Minibinder design against a Priestia helix-turn-helix regulator

The site on this target, a helix-turn-helix transcriptional regulator from Priestia, mixes aromatic and aliphatic side chains with acidic and basic ones. A binder has to cover the greasy surface without cutting the neighboring charges off from water or a polar partner. The starting design is a helical minibinder of 94 residues. All structures and binding outcomes here are computed, and none has been measured.

Target sequence: MLTSESVKFIRLLTDLTQNELAKKLRVDRSLISRIEAGERTITPALVRRLKEILYLKGWSESDLFLIYEVIKIRKLKHVTRKDGL

Starting binder: SNEGEYDREVISRLVADMTEALEEGSRSGEITAETVESEEELVSIFEAYIRENFDLELQRQYFAAIRGSPFFGKIIRIQAGYVYRQYLAEVAAQ

Co-folded model of the target and the binder:
């Protein structure tokens, strides 16, 4: 399960720079930078290409779900603090 | 490997318990600027937390999930960095 918020997490887990990831995905580095900054959403086509790369590196669907859950709990903690009382 | 609802529920609970263990470790001083960068130390801290806080069946489920992910060490380290930075920010705001 991959979202725009997942991209930076995955890039760091795979020890890739933004430029290296962009080259693997055949896109401009600026697109990766904008996705990671939350300025652009990742397209379904780009999600599929990223998943193919990860599966070749030995990633499983359960690994992707682990990452999704980490991002989810970070968002819950952020919302909770913003809401205060 | 089974990708059914049971696996997802275990992983969801695991991530929540892992995050709490990291928060407790940060507040207690068990996690420091040095240990927060060590995958081995972080996994060890969480494994001890699992043994101390859950029954044997849940321990079995959690250890199976950890062993089933060759990337778990990297995942806990990235989450620990986040949690530790949030802790430092909270302390600085006091």
């Amino acid at each position: 399960m991959l979202t725009s918020e997942s991209v930076k997490f995955i890039r760091l887990l795979t020890d890739l720079t933004q430029n290296e990831l962009a080259k693997k995905l055949r896109v401009d580095r600026s697109l990766i930078s904008r996705i990671e900054a939350g300025e652009r959403t990742i397209t379904p086509a780009l999600v599929r290409r990223l998943k193919e790369i990860l599966y070749l590196k030995g990633w499983s669907e359960s690994d992707l779900f682990l990452i999704y859950e980490v991002i989810k709990i970070r968002k819950l903690k952020h919302v909770t603090r913003k809401d205060g009382l | 490997s089974n990708e059914g609802e049971y696996d997802r529920e275990v992983i969801s609970r695991l991530v929540a318990d892992m995050t709490e263990a990291l928060e407790e470790g940060s507040r207690s001083g068990e996690i420091t600027a040095e240990t927060v960068e060590s995958e081995e130390e972080l996994v060890s801290i969480f494994e001890a937390y699992i043994r101390e806080n859950f029954d044997l069946e849940l321990q079995r489920q959690y250890f199976a999930a950890i062993r089933g992910s060759p990337f778990f060490g990297k995942i806990i380290r990235i989450q620990a960095g986040y949690v530790y930075r949030q802790y430092l920010a909270e302390v600085a705001a006091q």

1. The first design swaps E to D at position 23 and Y to A at position 82. Binder E23, in helix 1, forms a salt bridge with target K77, and Y82, in helix 4, rests against target R74. Predicted affinity is essentially unaltered, so the starting design stays. D23 pairs with target K77 and R81, while A82 hardly reaches R74. The added charge pairing may offset the lost packing, or neither may matter much.

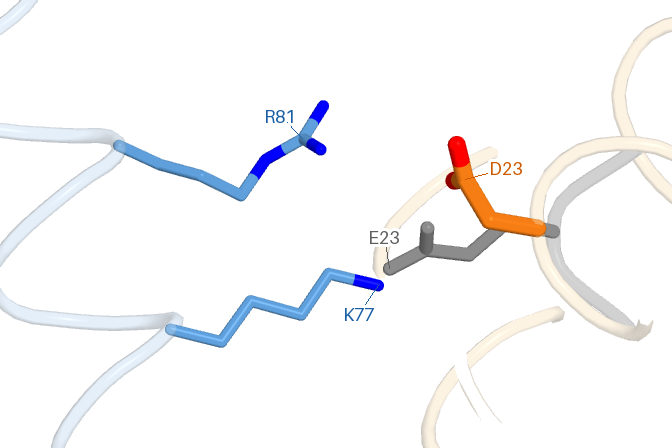
E to D at position 23, with the old side chain in gray, the new one in orange, and target K77 and R81 in blue. The close-ups each come from a single predicted structure, whose polar contacts are dashed; the description keeps to bonds found in a majority of the models.

2. The swap is Y to F at position 6, a helix 1 residue with no consistent target contact. Modeling suggests that the binder retains its affinity, and the swap is not kept. F6 lies against target E61, S62 and F65, but binder T19 loses target I73. Removing the hydroxyl seems to redistribute contact without a net gain.

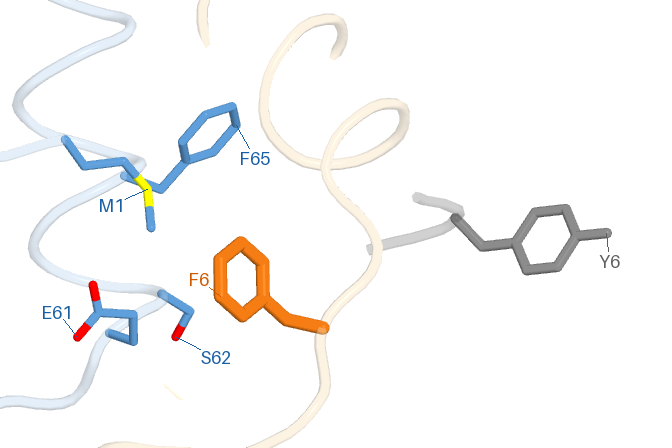
Y to F at position 6 near target E61, S62 and F65, with the old binder laid onto the new pose.

3. This design swaps I to V at position 11, where helix 1 meets target S62, F65 and L66. With valine introduced, predicted affinity falls, so I11 stays. V11 still touches F65 and L66 but no longer S62. Valine is one carbon smaller and probably fills this space less completely.

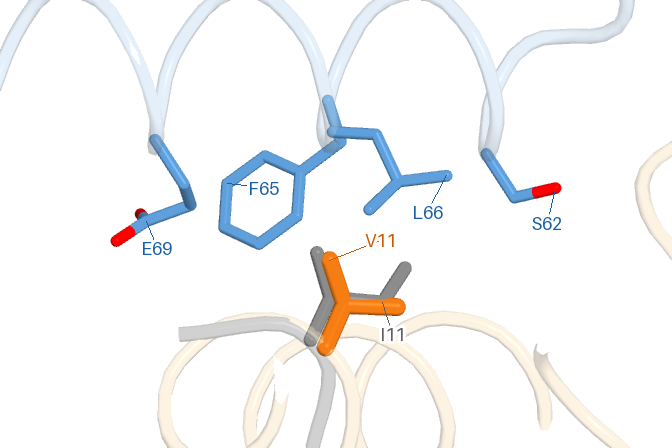
I to V at position 11, with target S62, F65, L66 and E69.

4. I to A at position 11 comes with F to Y at position 71. Binder I11 contacts target S62, F65 and L66, and F71, in helix 4, lies on target loop residues G58 and W59. Relative to the best design so far, the pair is predicted to disfavor complex formation and is dropped. Y71 adds hydrogen bonds to target W59 and the K57 backbone, but A11 only grazes target L66 and E69. Binder T19 and Q79 also lose target I73 and V70, respectively. Lost bulk at position 11 would fit design 3, though the tyrosine's share is unknown.

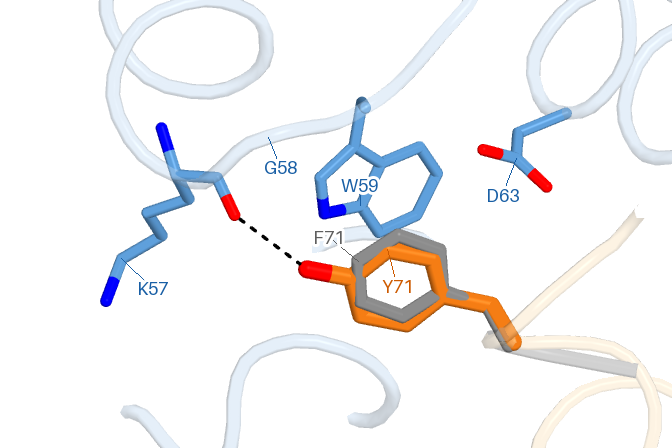
F to Y at position 71, with target K57, G58, W59 and D63.

5. The swaps are L to T at position 14 and I to K at position 75. Binder L14 just brushes target L66, while I75 sits against L66 and I67. The variant performs far worse in the model than the best design so far and is discarded. No reliable pose emerges, so its contacts cannot be read. A charge pushed against hydrocarbon is a plausible cause, but the polar threonine could also disturb helix 1.

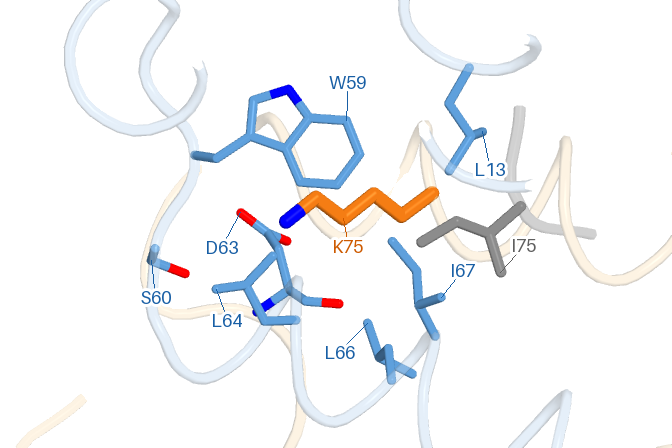
I to K at position 75 near target D63, L66 and I67, with the variant laid onto the earlier design's pose.

6. This design swaps R to L at position 8, which touches target F65, and F to V at position 71, which touches target G58 and W59. Carrying both, the binder is improved in predicted binding and becomes the best design so far. L8 keeps the F65 contact, and V71 settles against target W59 and D63. Binder V15 gains target L66, while Q79 loses target V70. A smaller residue at position 71 may let the helices seat better, although neither swap is tested alone.

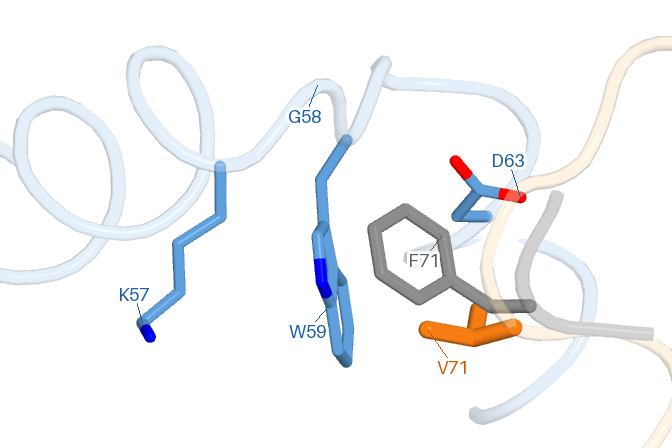
F to V at position 71, with target G58, W59 and D63.

7. The swap is Y to L at position 82, whose ring lies along target R74. Predicted affinity is compromised, and Y82 stays. L82 also touches R74, so the contacts do not explain the loss. A branched side chain may fit beside arginine less comfortably than a flat ring. Since alanine is tolerated in design 1, albeit with a second swap, poor shape is likelier than a strict need for tyrosine.

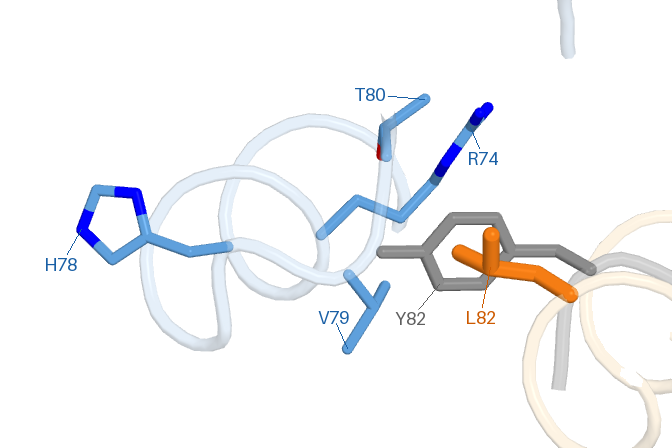
Y to L at position 82, with target R74 and H78.

8. T to I at position 19 is paired with P to N at position 70. Binder T19 contacts target I73 and K77, and P70, in the loop before helix 4, contacts target W59. Modeling suggests a large loss of affinity, and neither swap is kept. I19 has the same partners as threonine, while N70 shifts to target G58 and hydrogen bonds to its backbone. Binder Q79 regains target V70, but binder K74 loses its salt bridge to target D15, and I78 its backbone hydrogen bond to target R74. Proline's rigidity may help position helix 4, though the swap at 19 could contribute.

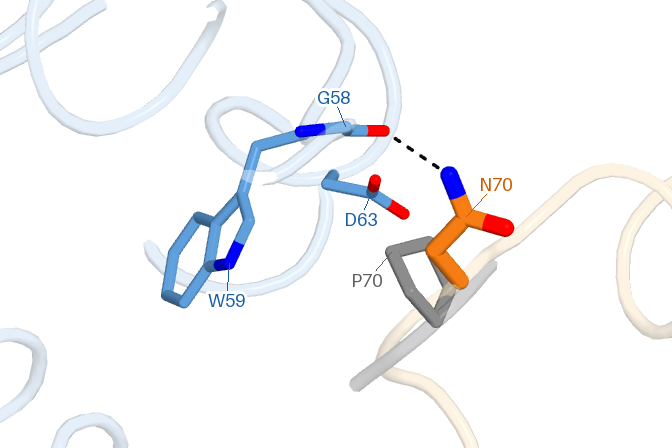
P to N at position 70, with target G58, W59 and D63.

9. The swap is S to A at position 69, a loop residue that hydrogen bonds to target D63. With alanine introduced, predicted affinity rises, making this the best design so far. A69 touches target S62, backbone hydrogen bonds link binder G68 to target S60 and binder V71 to target D63, and binder I75 reaches D63 too. Binder Y6 loses target S62, and binder K74 loses target L13 and D15. Removing the hydroxyl probably frees D63 to meet the main chain at the start of helix 4, a favorable place for a carboxylate.

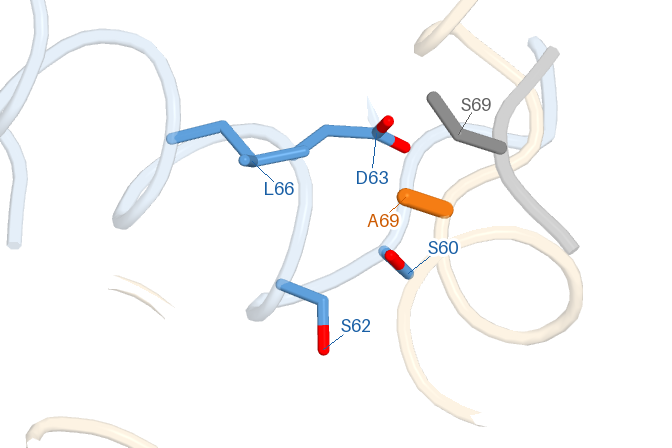
S to A at position 69, with target S60, S62, D63 and L66.

10. This design swaps A to F at position 16 and P to D at position 70. Both make only glancing contact, A16 with target I73 and P70 with target G58, S60 and D63. In the model, the pair strongly disfavors complex formation, and it is dropped. F16 leans on I73, while D70 makes a backbone hydrogen bond to D63 but brings its own negative charge close. Binder G68 loses its bond to target S60, and I75 its contact with D63. Repulsion and the missing proline are plausible causes, though the phenylalanine cannot be excluded.

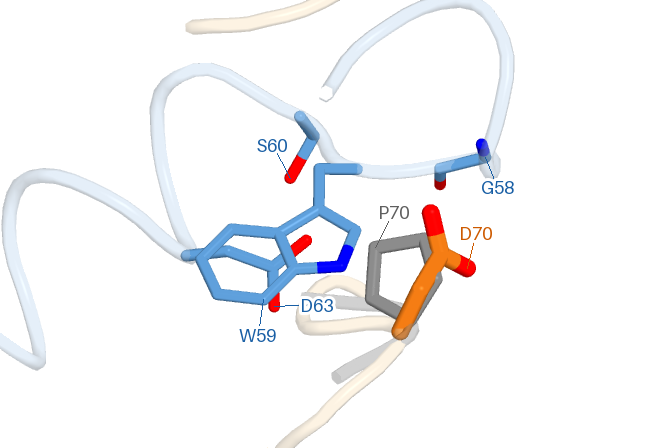
P to D at position 70, with target G58, W59, S60 and D63.

11. The swaps are M to Y at position 18, which skims target V70, and Q to K at position 86, which has no lasting target contact. The variant is predicted to perform worse than the best design so far and is set aside. Y18 only brushes target L66 and V70, K86 reaches target H78, and binder A69 and F72 gain contact with target D63. These contacts do not account for the decline. Tyrosine may crowd the binder's core, or lysine may sit poorly near a basic stretch of the target.

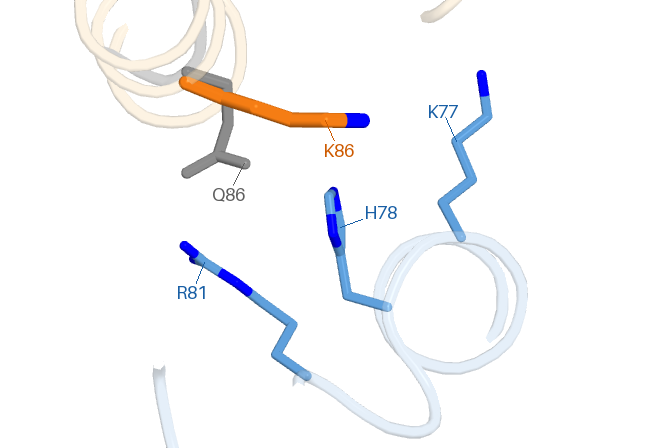
Q to K at position 86, with target K77, H78 and R81.

12. L to R at position 8 comes with I to A at position 78. Binder L8 touches target F65, while I78, in helix 4, touches target F9 and L13 and has a backbone hydrogen bond to target R74. Carrying both swaps, the binder is improved in predicted binding and becomes the best design so far. R8 still lies on F65. A78 keeps F9 and the hydrogen bond, and binder K74 takes over the L13 contact. A small residue may let helix 4 fit more easily, though the returning arginine is not separated from it.

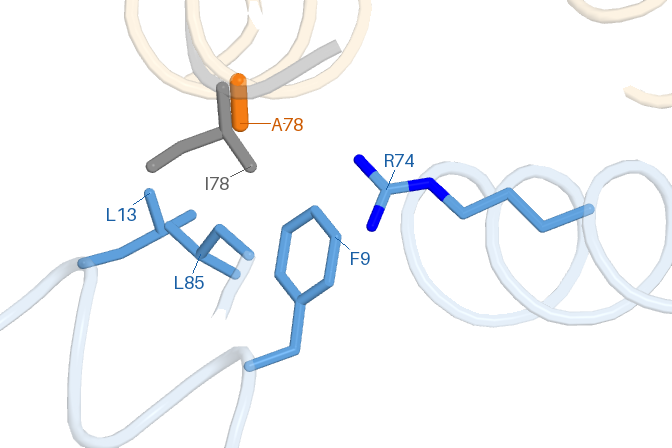
I to A at position 78, with target F9, L13 and R74.

13. This design swaps K to M at position 74, which contacts target L13, and Y to R at position 82, which contacts target R74. Predicted affinity is severely compromised, and both are discarded. The model finds no dependable placement for the binder. An arginine facing target R74 would be expected to repel it, but losing the lysine may also matter.

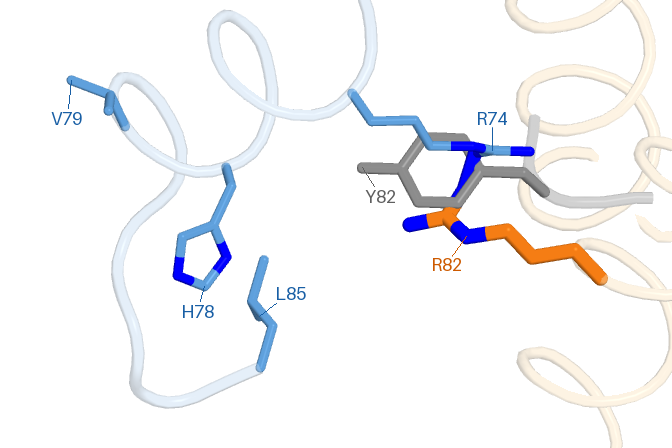
Y to R at position 82, with target R74, H78, V79 and L85.

14. The swap is R to G at position 85, in helix 4, with no persistent contact to the target. Modeling suggests that the binder keeps about the same affinity, and R85 stays. G85 makes no steady contact either. Glycine tends to weaken helices, but this position seems too peripheral for that to show.

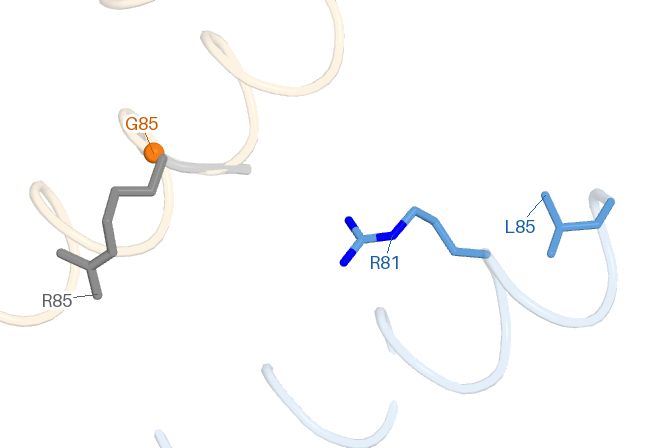
R to G at position 85, with target R81 and L85.

15. L to V at position 14 is paired with A to L at position 78. Binder L14 grazes target L66, and A78 touches target F9 and has a backbone hydrogen bond to target R74. With these introduced, computed affinity falls, and neither is kept. V14 still grazes L66. L78 keeps alanine's contacts and adds target L13, which binder K74 loses. This agrees with design 12 in suggesting that 78 prefers a small residue, although valine's weaker helix preference could also cost something.

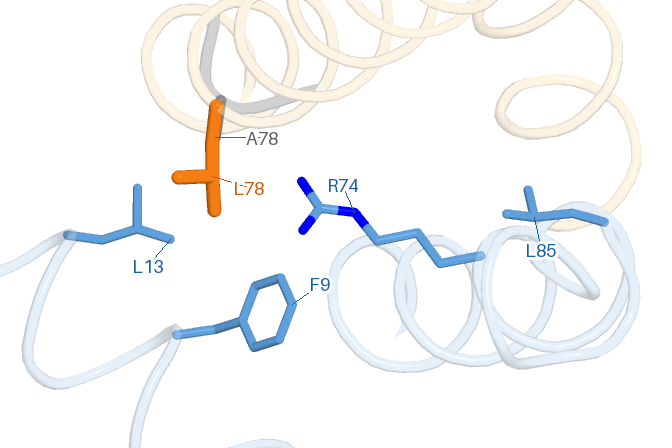
A to L at position 78, with target F9, L13 and R74.

16. The swaps are V to F at position 71 and K to R at position 74. Binder V71 touches target W59 and D63, with a backbone hydrogen bond to the latter, and binder K74 touches target L13. Relative to the best design so far, the pair is predicted to disfavor complex formation and is dropped. F71 keeps valine's contacts and adds target G58. The new arginine trades packing on L13 for a hydrogen bond to its backbone and a salt bridge with target D15. Binder Y6 gains target E61 and S62, and A69 gains S62. The added contacts do not explain the result, but a cost for bulk at 71 would fit designs 4 and 6.

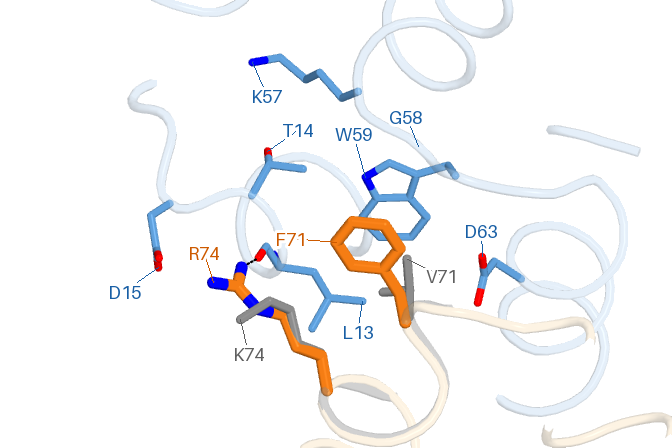
V to F at position 71 and K to R at position 74, with target L13, D15, G58, W59 and D63.

17. This design swaps R to E at position 8, which lies on target F65, and E to D at position 23, which pairs with target K77. The variant is predicted to perform on par with the best design so far and is not adopted. E8 still touches F65, D23 has no stable partner, and binder Y6 gains target E61, S62 and F65. Charge at position 8 and the salt bridge at 23 both seem dispensable, unless the Y6 contacts compensate.

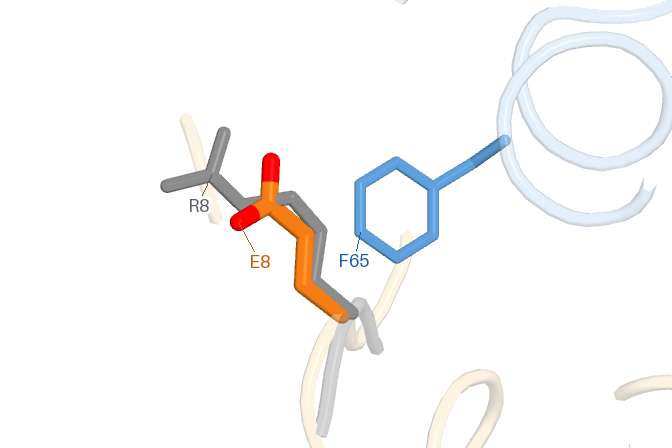
R to E at position 8, with target F65.

The best design overall is design 12, predicted to bind far better than the start and with a confidently modeled interface. It carries S to A at position 69, F to V at position 71 and I to A at position 78, with position 8 back at its original arginine.

Final binder: SNEGEYDREVISRLVADMTEALEEGSRSGEITAETVESEEELVSIFEAYIRENFDLELQRQYFAAIRGAPVFGKIIRAQAGYVYRQYLAEVAAQ

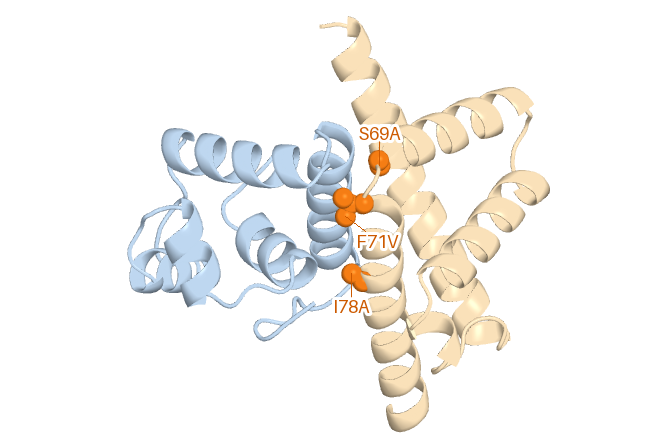
The final complex, with the target in pale blue, the binder in pale orange and side chains that differ from the start as orange spheres.

The predictions favor a binder that covers target F65, L66, I67 and V70 with hydrophobic side chains, here I11, V15, F72 and I75, with isoleucine preferred over smaller residues at 11. Around them, binder S12 and Q79 hydrogen bond to target E69 and R74, respectively, T19 meets target I73, binder K74 meets target L13, and Y82 lies on target R74. Near the start of helix 4, the model favors alanine at 69, which appears to let the backbone engage target S60 and D63. On the weaker evidence of paired swaps, it also favors proline at 70, valine at 71 and alanine at 78. Binder positions 6, 8, 23 and 85 tolerate the swaps tried. The predictions argue against leucine at 82 and, again from paired swaps, against positive charge at 75 or 82, an acid at 70, and extra bulk at 71 or 78, even where it adds contacts.